# Antibody replacements at a helical surface of a MerR family regulator

The surface covered by the binder, an antibody Fv, comprised helices and adjoining loops of a MerR family transcriptional regulator from Actinomycetes. All structures and binding effects described here came from computation, not measurement.

Target sequence: MRIGDAAAAAGTTARALRFYEQRGLLPPPARTPTGQRQYGAADVALVRVIRELLALGLTIEDLRTRADRLPLLAQDPPPPCGSGGSGSSGDGFAPVVDRRIAALDEEIARLTRQREELARRASPVAG

Starting Fv: VH: QVQLVQSGAEVKKPGASVKVSCKASGYNFKYFAMHWVRQAPGQGLEWMGYIVPIYDWEKYNEKFKGKATMTSDTSASTAYMELSSLRSDDTAVYYCARTDLFSVGFAYWGQGTTVTVSS VL: DIVMTQSPSTLSASVGDRVTITCKASQSINKNLAWYQQKPGKAPKLLISDATSLQSGVPSRFSGSGSGTEFTLTISSLQPDDFATYFCQQNEGLTPTFGQGTKLEIK

Here is the predicted structure of the unmutated complex.
Amino acid sequence: MRIGDAAAAAGTTARALRFYEQRGLLPPPARTPTGQRQYGAADVALVRVIRELLALGLTIEDLRTRADRLPLLAQDPPPPCGSGGSGSSGDGFAPVVDRRIAALDEEIARLTRQREELARRASPVAG
Amino acid sequence: QVQLVQSGAEVKKPGASVKVSCKASGYNFKYFAMHWVRQAPGQGLEWMGYIVPIYDWEKYNEKFKGKATMTSDTSASTAYMELSSLRSDDTAVYYCARTDLFSVGFAYWGQGTTVTVSS
Amino acid sequence: DIVMTQSPSTLSASVGDRVTITCKASQSINKNLAWYQQKPGKAPKLLISDATSLQSGVPSRFSGSGSGTEFTLTISSLQPDDFATYFCQQNEGLTPTFGQGTKLEIK
């Protein structure tokens, strides 16, 4: 299918598909003899995975460092549930997700301290 | 039971080329990147690149661009790595390797293919 | 490229010793580090993923620690089977890179 149809099938735009390719998240697509991009169902599945991970709060850079593993998430059937490492519940993308969660936890802690400081200063503590 | 079985040792002269194969079994070959790692005699490990078979998608370490070419045959569940214009410092063991689904590191390795380049 | 520097290059030790191998990254790699054991004529064997996660079937005397730029592999009580070369590897950057290796020899 052409880039417009692939974008529609993945729920995004042709500009987004070009951006993902440029950033190393998608392979260069096959081309027609006239140079037009051709996309298959596997490409659309991969784009959907990228969009889902971005929606979960992962960054383009997070995905870029694991680009070789994105196709695993797009396979049909999907990877077996509960196949994670020792002591893990078998969630996906664990090292990148763990790093992102830790950063969010640090930011939550910082904002919490800031809110408490503001509340303390606004309080009539001398009274 | 993931298995990666590589082709046998090769002895080549300078200027020749060599193509190493890595036959995979026990997993869905086309969705996993196949990485290649080299180890020169008495040296450490160097990552060369990977291919993702379903997309024919190659990524190379800049050091090996123009030297190495990675291909795959999904019908045979086999990855290939070809070295061109061989020199004596290309003498090394070449491994194919695959990661686990999401953890850091190569959990599965081929047995290695020794390539010797001598005049 | 992220440079991984291991120390020491060679370590002599006896069975029962506690040994420590250090790996330093040229920039932060968070916990995106793996440790391997390699015996002569064999492919590397993954011991530890994600800096601290012990692979299935690896003895509990192996442990990993660290994050950011400095990482440590520890063998709490060295066994005869542990004499080998050890490598660290980062996967934070686009190009995975390995430390130069630490050869652990019988004293």

Residues were numbered sequentially along each chain, without an antibody numbering scheme. Each mutant was made from, and compared with, the current lead, initially the starting Fv.

## The heavy-chain loops and CDR-L3

The starting Fv could not be placed reliably on the target, so its contacts were unknown. The first mutant combined heavy-chain Tyr50→Asp and Trp57→Met in CDR-H2. According to the structural model, the pair decreased binding. The mutant also lacked a dependable pose, leaving the decline unexplained.

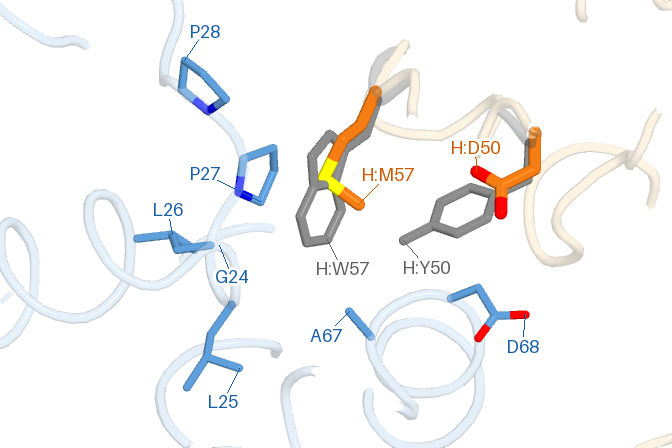
Heavy-chain Tyr50→Asp and Trp57→Met are shown with target Gly24 to Pro28, Ala67 and Asp68, with old side chains gray, new ones orange and target residues blue. The close-ups each come from a single predicted structure, whose polar contacts are dashed; a bond that most other predictions lack is treated as absent in the text.

Heavy-chain Asn28→Ser and Tyr31→Ser in CDR-H1 were combined with Phe102→Glu in CDR-H3. Together they weakened predicted binding. Placement remained uncertain, no single replacement could be blamed, and the starting Fv was retained.

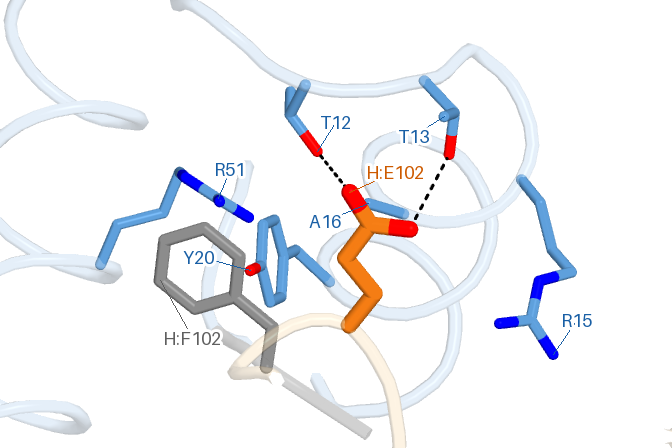
Heavy-chain Phe102→Glu is shown near target Arg15, Tyr20 and Arg51, with the old binder superimposed on the new pose.

Light-chain Glu92→Gln exchanged an acid in CDR-L3 for an amide of similar size. The prediction was enhanced binding, and this mutant became the current lead. It adopted a defined pose, with Gln92 hydrogen-bonded to target Glu61 and making a backbone hydrogen bond with target Arg64. The amide probably relieved repulsion from Glu61 while supplying a hydrogen-bond donor.

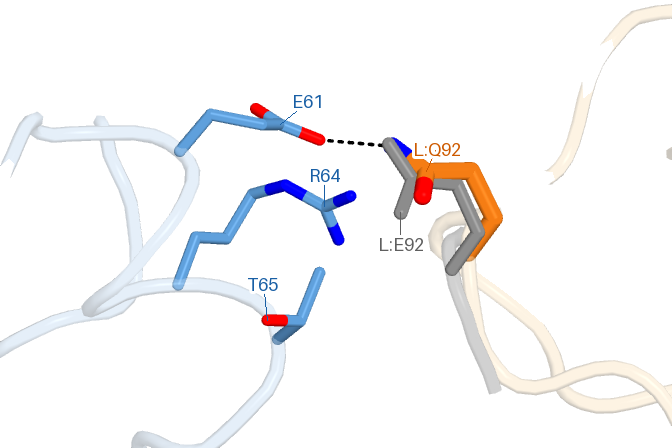
Light-chain Glu92→Gln is shown with target Glu61, Arg64 and Thr65, with the old binder superimposed on the new pose.

## Heavy-chain contacts around target Asp68 to Leu72

Heavy-chain Asp100→His altered a CDR-H3 residue that only grazed target Arg69. The mutant's predicted binding roughly paralleled that of the current lead, which was kept. His100 lay against target Asp91, with which heavy-chain Leu101 gained a backbone hydrogen bond, while heavy-chain Trp57 lost contact with target Leu25. These changes may have offset one another.

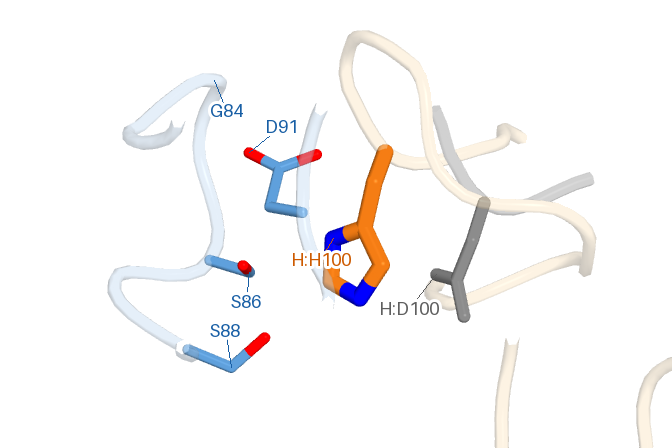
Heavy-chain Asp100→His is shown with target Gly84, Ser86, Ser88 and Asp91.

Heavy-chain Trp57→Gly and Leu101→Ala trimmed two hydrophobic side chains. Trp57 had covered the target loop from Gly24 to Pro27, while Leu101 had contacted target Leu72 and Gly92 and made a backbone hydrogen bond with Arg69. The replacements greatly reduced predicted affinity, and no reliable pose remained. Loss of the broad indole surface was a plausible cause, although neither change was tested alone.

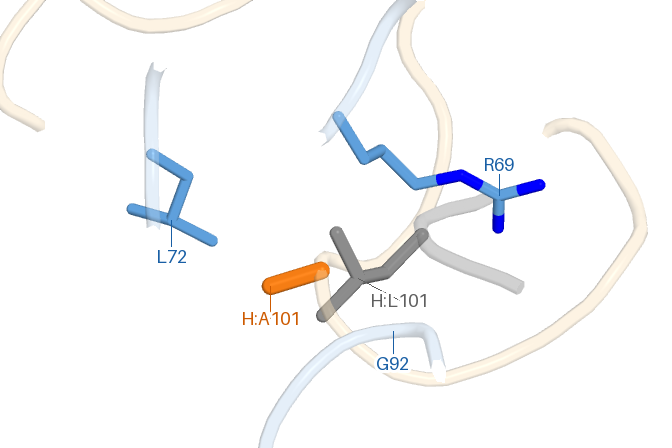
Heavy-chain Leu101→Ala is shown with target Arg69, Leu72 and Gly92.

Heavy-chain Ala33→Lys and Asp100→Trp enlarged a CDR-H1 residue resting against target Asp68 and the CDR-H3 residue skimming Arg69. According to the structural model, they sharply decreased binding. The mutant could not be positioned with confidence. Lysine might have complemented Asp68 in charge, but either larger side chain may have lacked room.

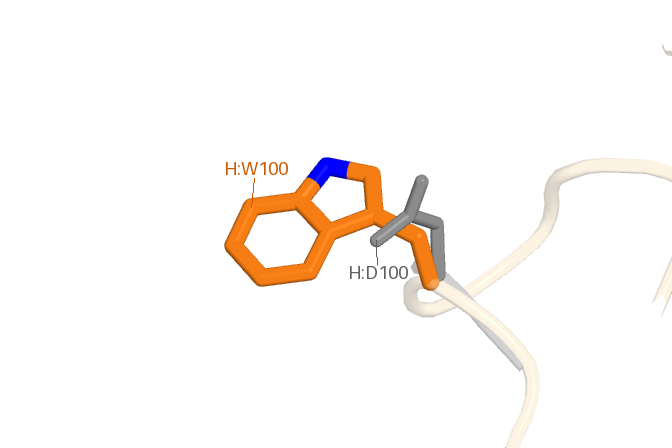
Heavy-chain Asp100→Trp is shown superimposed on the earlier design's pose, with no target residue close enough to draw.

Heavy-chain Val52→Tyr changed a CDR-H2 residue seated against target Pro71. This single replacement greatly weakened predicted binding and left the pose unresolved. A site suited to compact valine probably could not accommodate the phenol ring. The light-chain Gln92 mutant remained the current lead.

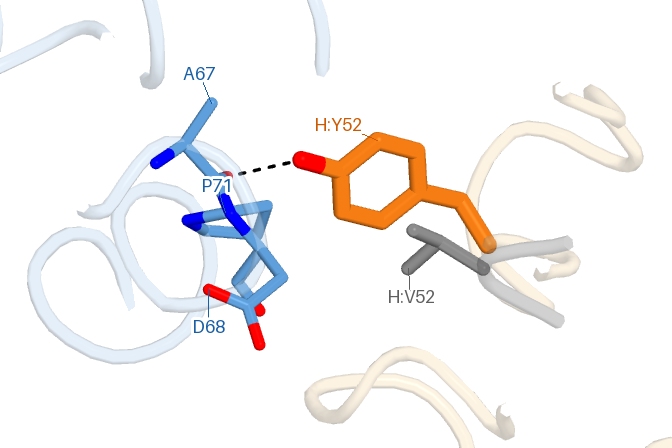
Heavy-chain Val52→Tyr is shown with target Ala67, Asp68 and Pro71.

## Both chains around target Arg66 and Arg69

Heavy-chain Leu101→Gly was paired with light-chain Asn91→Glu in CDR-L3. The leucine had touched target Arg69, Leu72 and Gly92, and the asparagine had hydrogen-bonded to the backbone of target Thr65. The prediction was greatly enhanced binding, and both replacements were carried forward. Glu91 formed a salt bridge with target Arg69, and Gly101 preserved the backbone hydrogen bond to that arginine. Two other backbone bonds disappeared, between heavy-chain Phe102 and target Arg69 and between light-chain Gln92 and target Arg64. The new charge pair may have outweighed these losses, perhaps helped by glycine's flexibility, but the contributions were not separated.

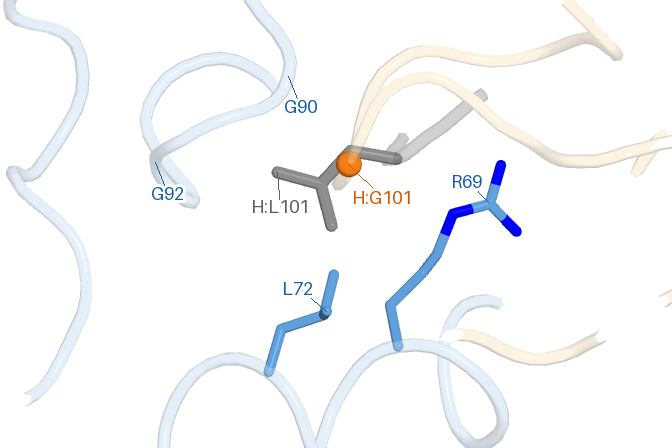
Heavy-chain Leu101→Gly is shown with target Arg69, Leu72, Gly90 and Gly92.

Heavy-chain Trp57→Ile and Gly105→Glu came next. Trp57 had lain across target Gly24 to Pro27 and Ala67, while Gly105 in CDR-H3 had brushed Arg69. In predicted binding, the mutant fell far below the current lead, and it had no trustworthy pose. Isoleucine may have covered the target loop poorly, or glutamate may have crowded CDR-H3.

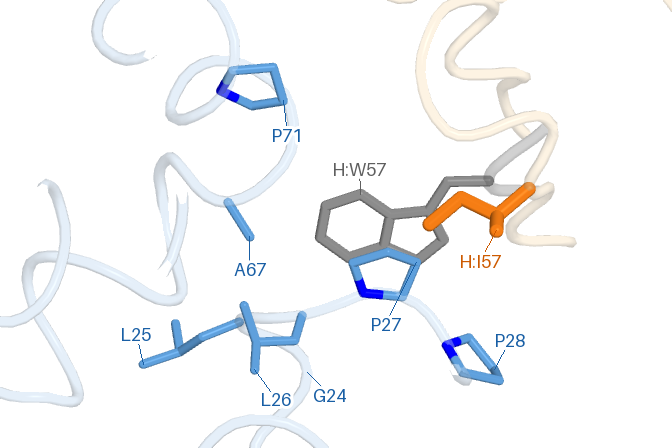
Heavy-chain Trp57→Ile is shown superimposed on the earlier design's pose, with target Gly24 to Pro28, Ala67 and Pro71.

Heavy-chain Gly101→Asp accompanied light-chain Asp50→Gln in CDR-L2. Gly101 had made its backbone bond with target Arg69, while Asp50 had formed salt bridges with target Arg66 and Arg99 and contacted Pro95. The replacements reduced predicted affinity and were dropped. Asp101 only grazed target Arg69 and Leu72, Gln50 made no persistent contact, and heavy-chain Phe102 lost its contact with target Phe93. The missing salt bridges and backbone bond could each have contributed.

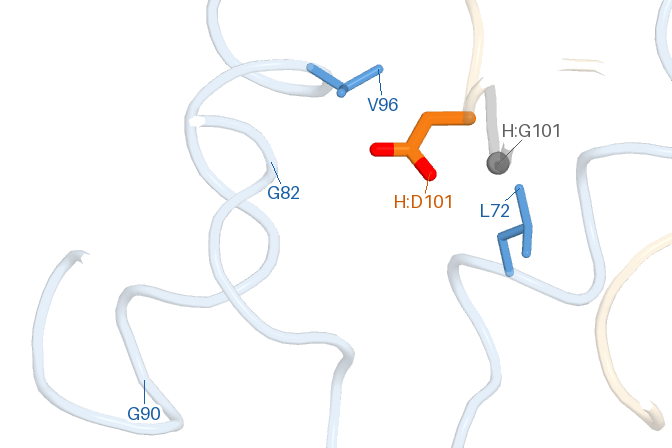
Heavy-chain Gly101→Asp is shown with target Leu72, Gly82, Gly90 and Val96.

## CDR-H3, CDR-L3 and neighboring positions

Heavy-chain Asp100→Glu was combined with light-chain Gln55→Asn and Leu94→Ser. In the current lead, Asp100 lay against target Gly90 and hydrogen-bonded to its backbone, Gln55 in CDR-L2 had no stable contact, and Leu94 in CDR-L3 leaned on target Arg64. According to the structural model, the combination increased binding, and all three replacements were kept. Glu100 lightly touched target Gly87 and Ser88, Ser94 skimmed Arg64, and Asn55 remained unengaged. Light-chain Gln92 regained its bonds with target Glu61 and Arg64, although heavy-chain Trp57 lost contact with target Gly24. The benefit may therefore have been indirect, through repositioning of CDR-L3.

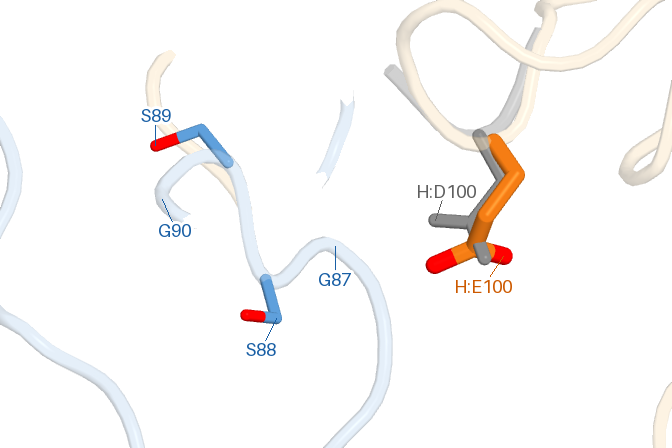
Heavy-chain Asp100→Glu is shown with target Gly87, Ser88, Ser89 and Gly90.

Heavy-chain Glu100→His, Phe102→Leu and Ser103→Gly remodelled CDR-H3. Glu100 had been peripheral, whereas Phe102 had nestled among target Arg66, Arg69, Leu70, Leu72, Leu73, Gly92 and Phe93. Phe102 and Ser103 had also made backbone hydrogen bonds with Arg66 and Arg69, respectively. The replacements left predicted binding essentially unchanged and were not adopted. Both bonds persisted, His100 grazed target Asp91, and Leu102 covered less of the pocket. New contacts, heavy-chain Val52 against target Asp68 and a backbone bond between heavy-chain Gly105 and target Arg69, may have compensated.

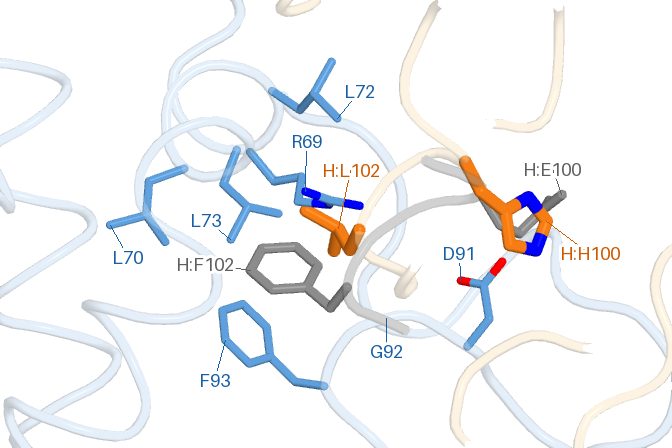
Heavy-chain Phe102→Leu and Glu100→His are shown with target Arg69, Leu70, Leu72, Leu73 and Asp91 to Phe93.

Light-chain Glu91→Asp shortened the acid paired with target Arg69, and Ser94→Leu restored leucine where serine had brushed Arg64. In predicted binding, this mutant underperformed the current lead. Asp91 nevertheless formed salt bridges with target Arg66 and Arg69, and Leu94 again rested on Arg64. However, light-chain Asp50 lost its bridge to Arg66, and light-chain Gln92 lost both hydrogen bonds. Competition for Arg66 or a shift of CDR-L3 may have outweighed the added contacts.

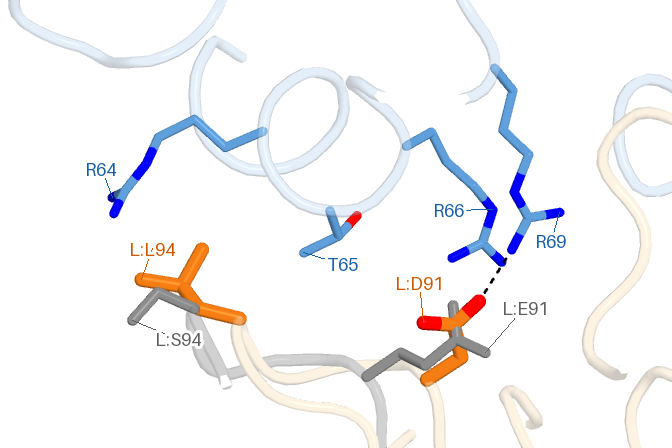
Light-chain Glu91→Asp and Ser94→Leu are shown with target Arg64, Thr65, Arg66 and Arg69.

Heavy-chain Tyr50→Arg and Glu100→Thr changed a ring lying against target Asp68 and an acid skimming Gly87 and Ser88. The replacements were about neutral for predicted affinity and were not retained. Arg50 contacted Asp68 without forming a salt bridge, and Thr100 grazed target Asp91. Contacts elsewhere shifted, but both positions kept similar roles, which probably explained the similar outcome.

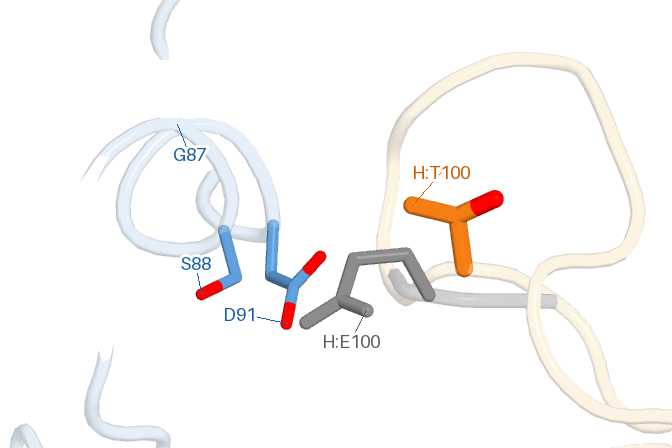
Heavy-chain Glu100→Thr is shown with target Gly87, Ser88 and Asp91.

## The whole interface

The best design carried heavy-chain Asp100→Glu and Leu101→Gly with light-chain Gln55→Asn, Asn91→Glu, Glu92→Gln and Leu94→Ser. Its predicted binding far exceeded that of the starting Fv, although confidence in the interface was moderate.

Final Fv: VH: QVQLVQSGAEVKKPGASVKVSCKASGYNFKYFAMHWVRQAPGQGLEWMGYIVPIYDWEKYNEKFKGKATMTSDTSASTAYMELSSLRSDDTAVYYCARTEGFSVGFAYWGQGTTVTVSS VL: DIVMTQSPSTLSASVGDRVTITCKASQSINKNLAWYQQKPGKAPKLLISDATSLNSGVPSRFSGSGSGTEFTLTISSLQPDDFATYFCQQEQGSTPTFGQGTKLEIK

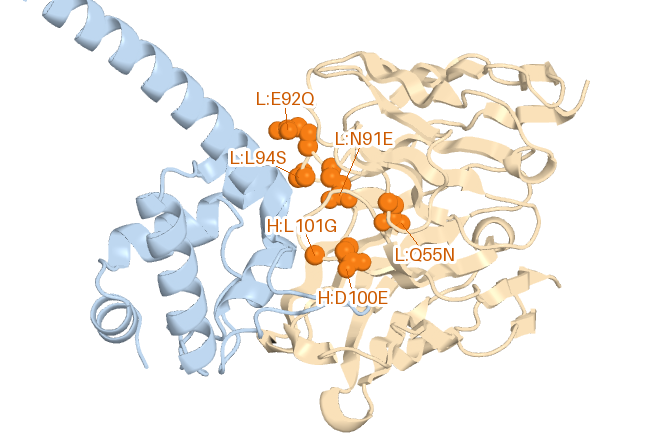
The final complex is shown with the target pale blue, the binder pale orange and side chains differing from the start as orange spheres.

On the light chain, the predictions favored acids facing the target's arginines, with Asp50 at Arg66 and Glu91 at Arg69, but neutral Gln92 beside target Glu61. Of the retained replacements, only Gln92 was assessed alone. On the heavy chain, they favored broad Trp57 over target Leu25 to Pro27, compact Val52 against Pro71 and small Ala33 beside Asp68. In CDR-H3, they favored glycine at 101, backbone hydrogen bonds with the two arginines, and hydrophobic phenylalanine or leucine at 102 near target Leu72 and Leu73. Heavy-chain position 100 tolerated several polar residues.

The predictions disfavored an acid at light-chain 92 and a bulky ring at heavy-chain 52. Less certainly, because these changes came in combinations, they argued against shrinking heavy-chain Trp57, enlarging heavy-chain Ala33 or Gly105, neutralizing light-chain Asp50 and shortening light-chain Glu91.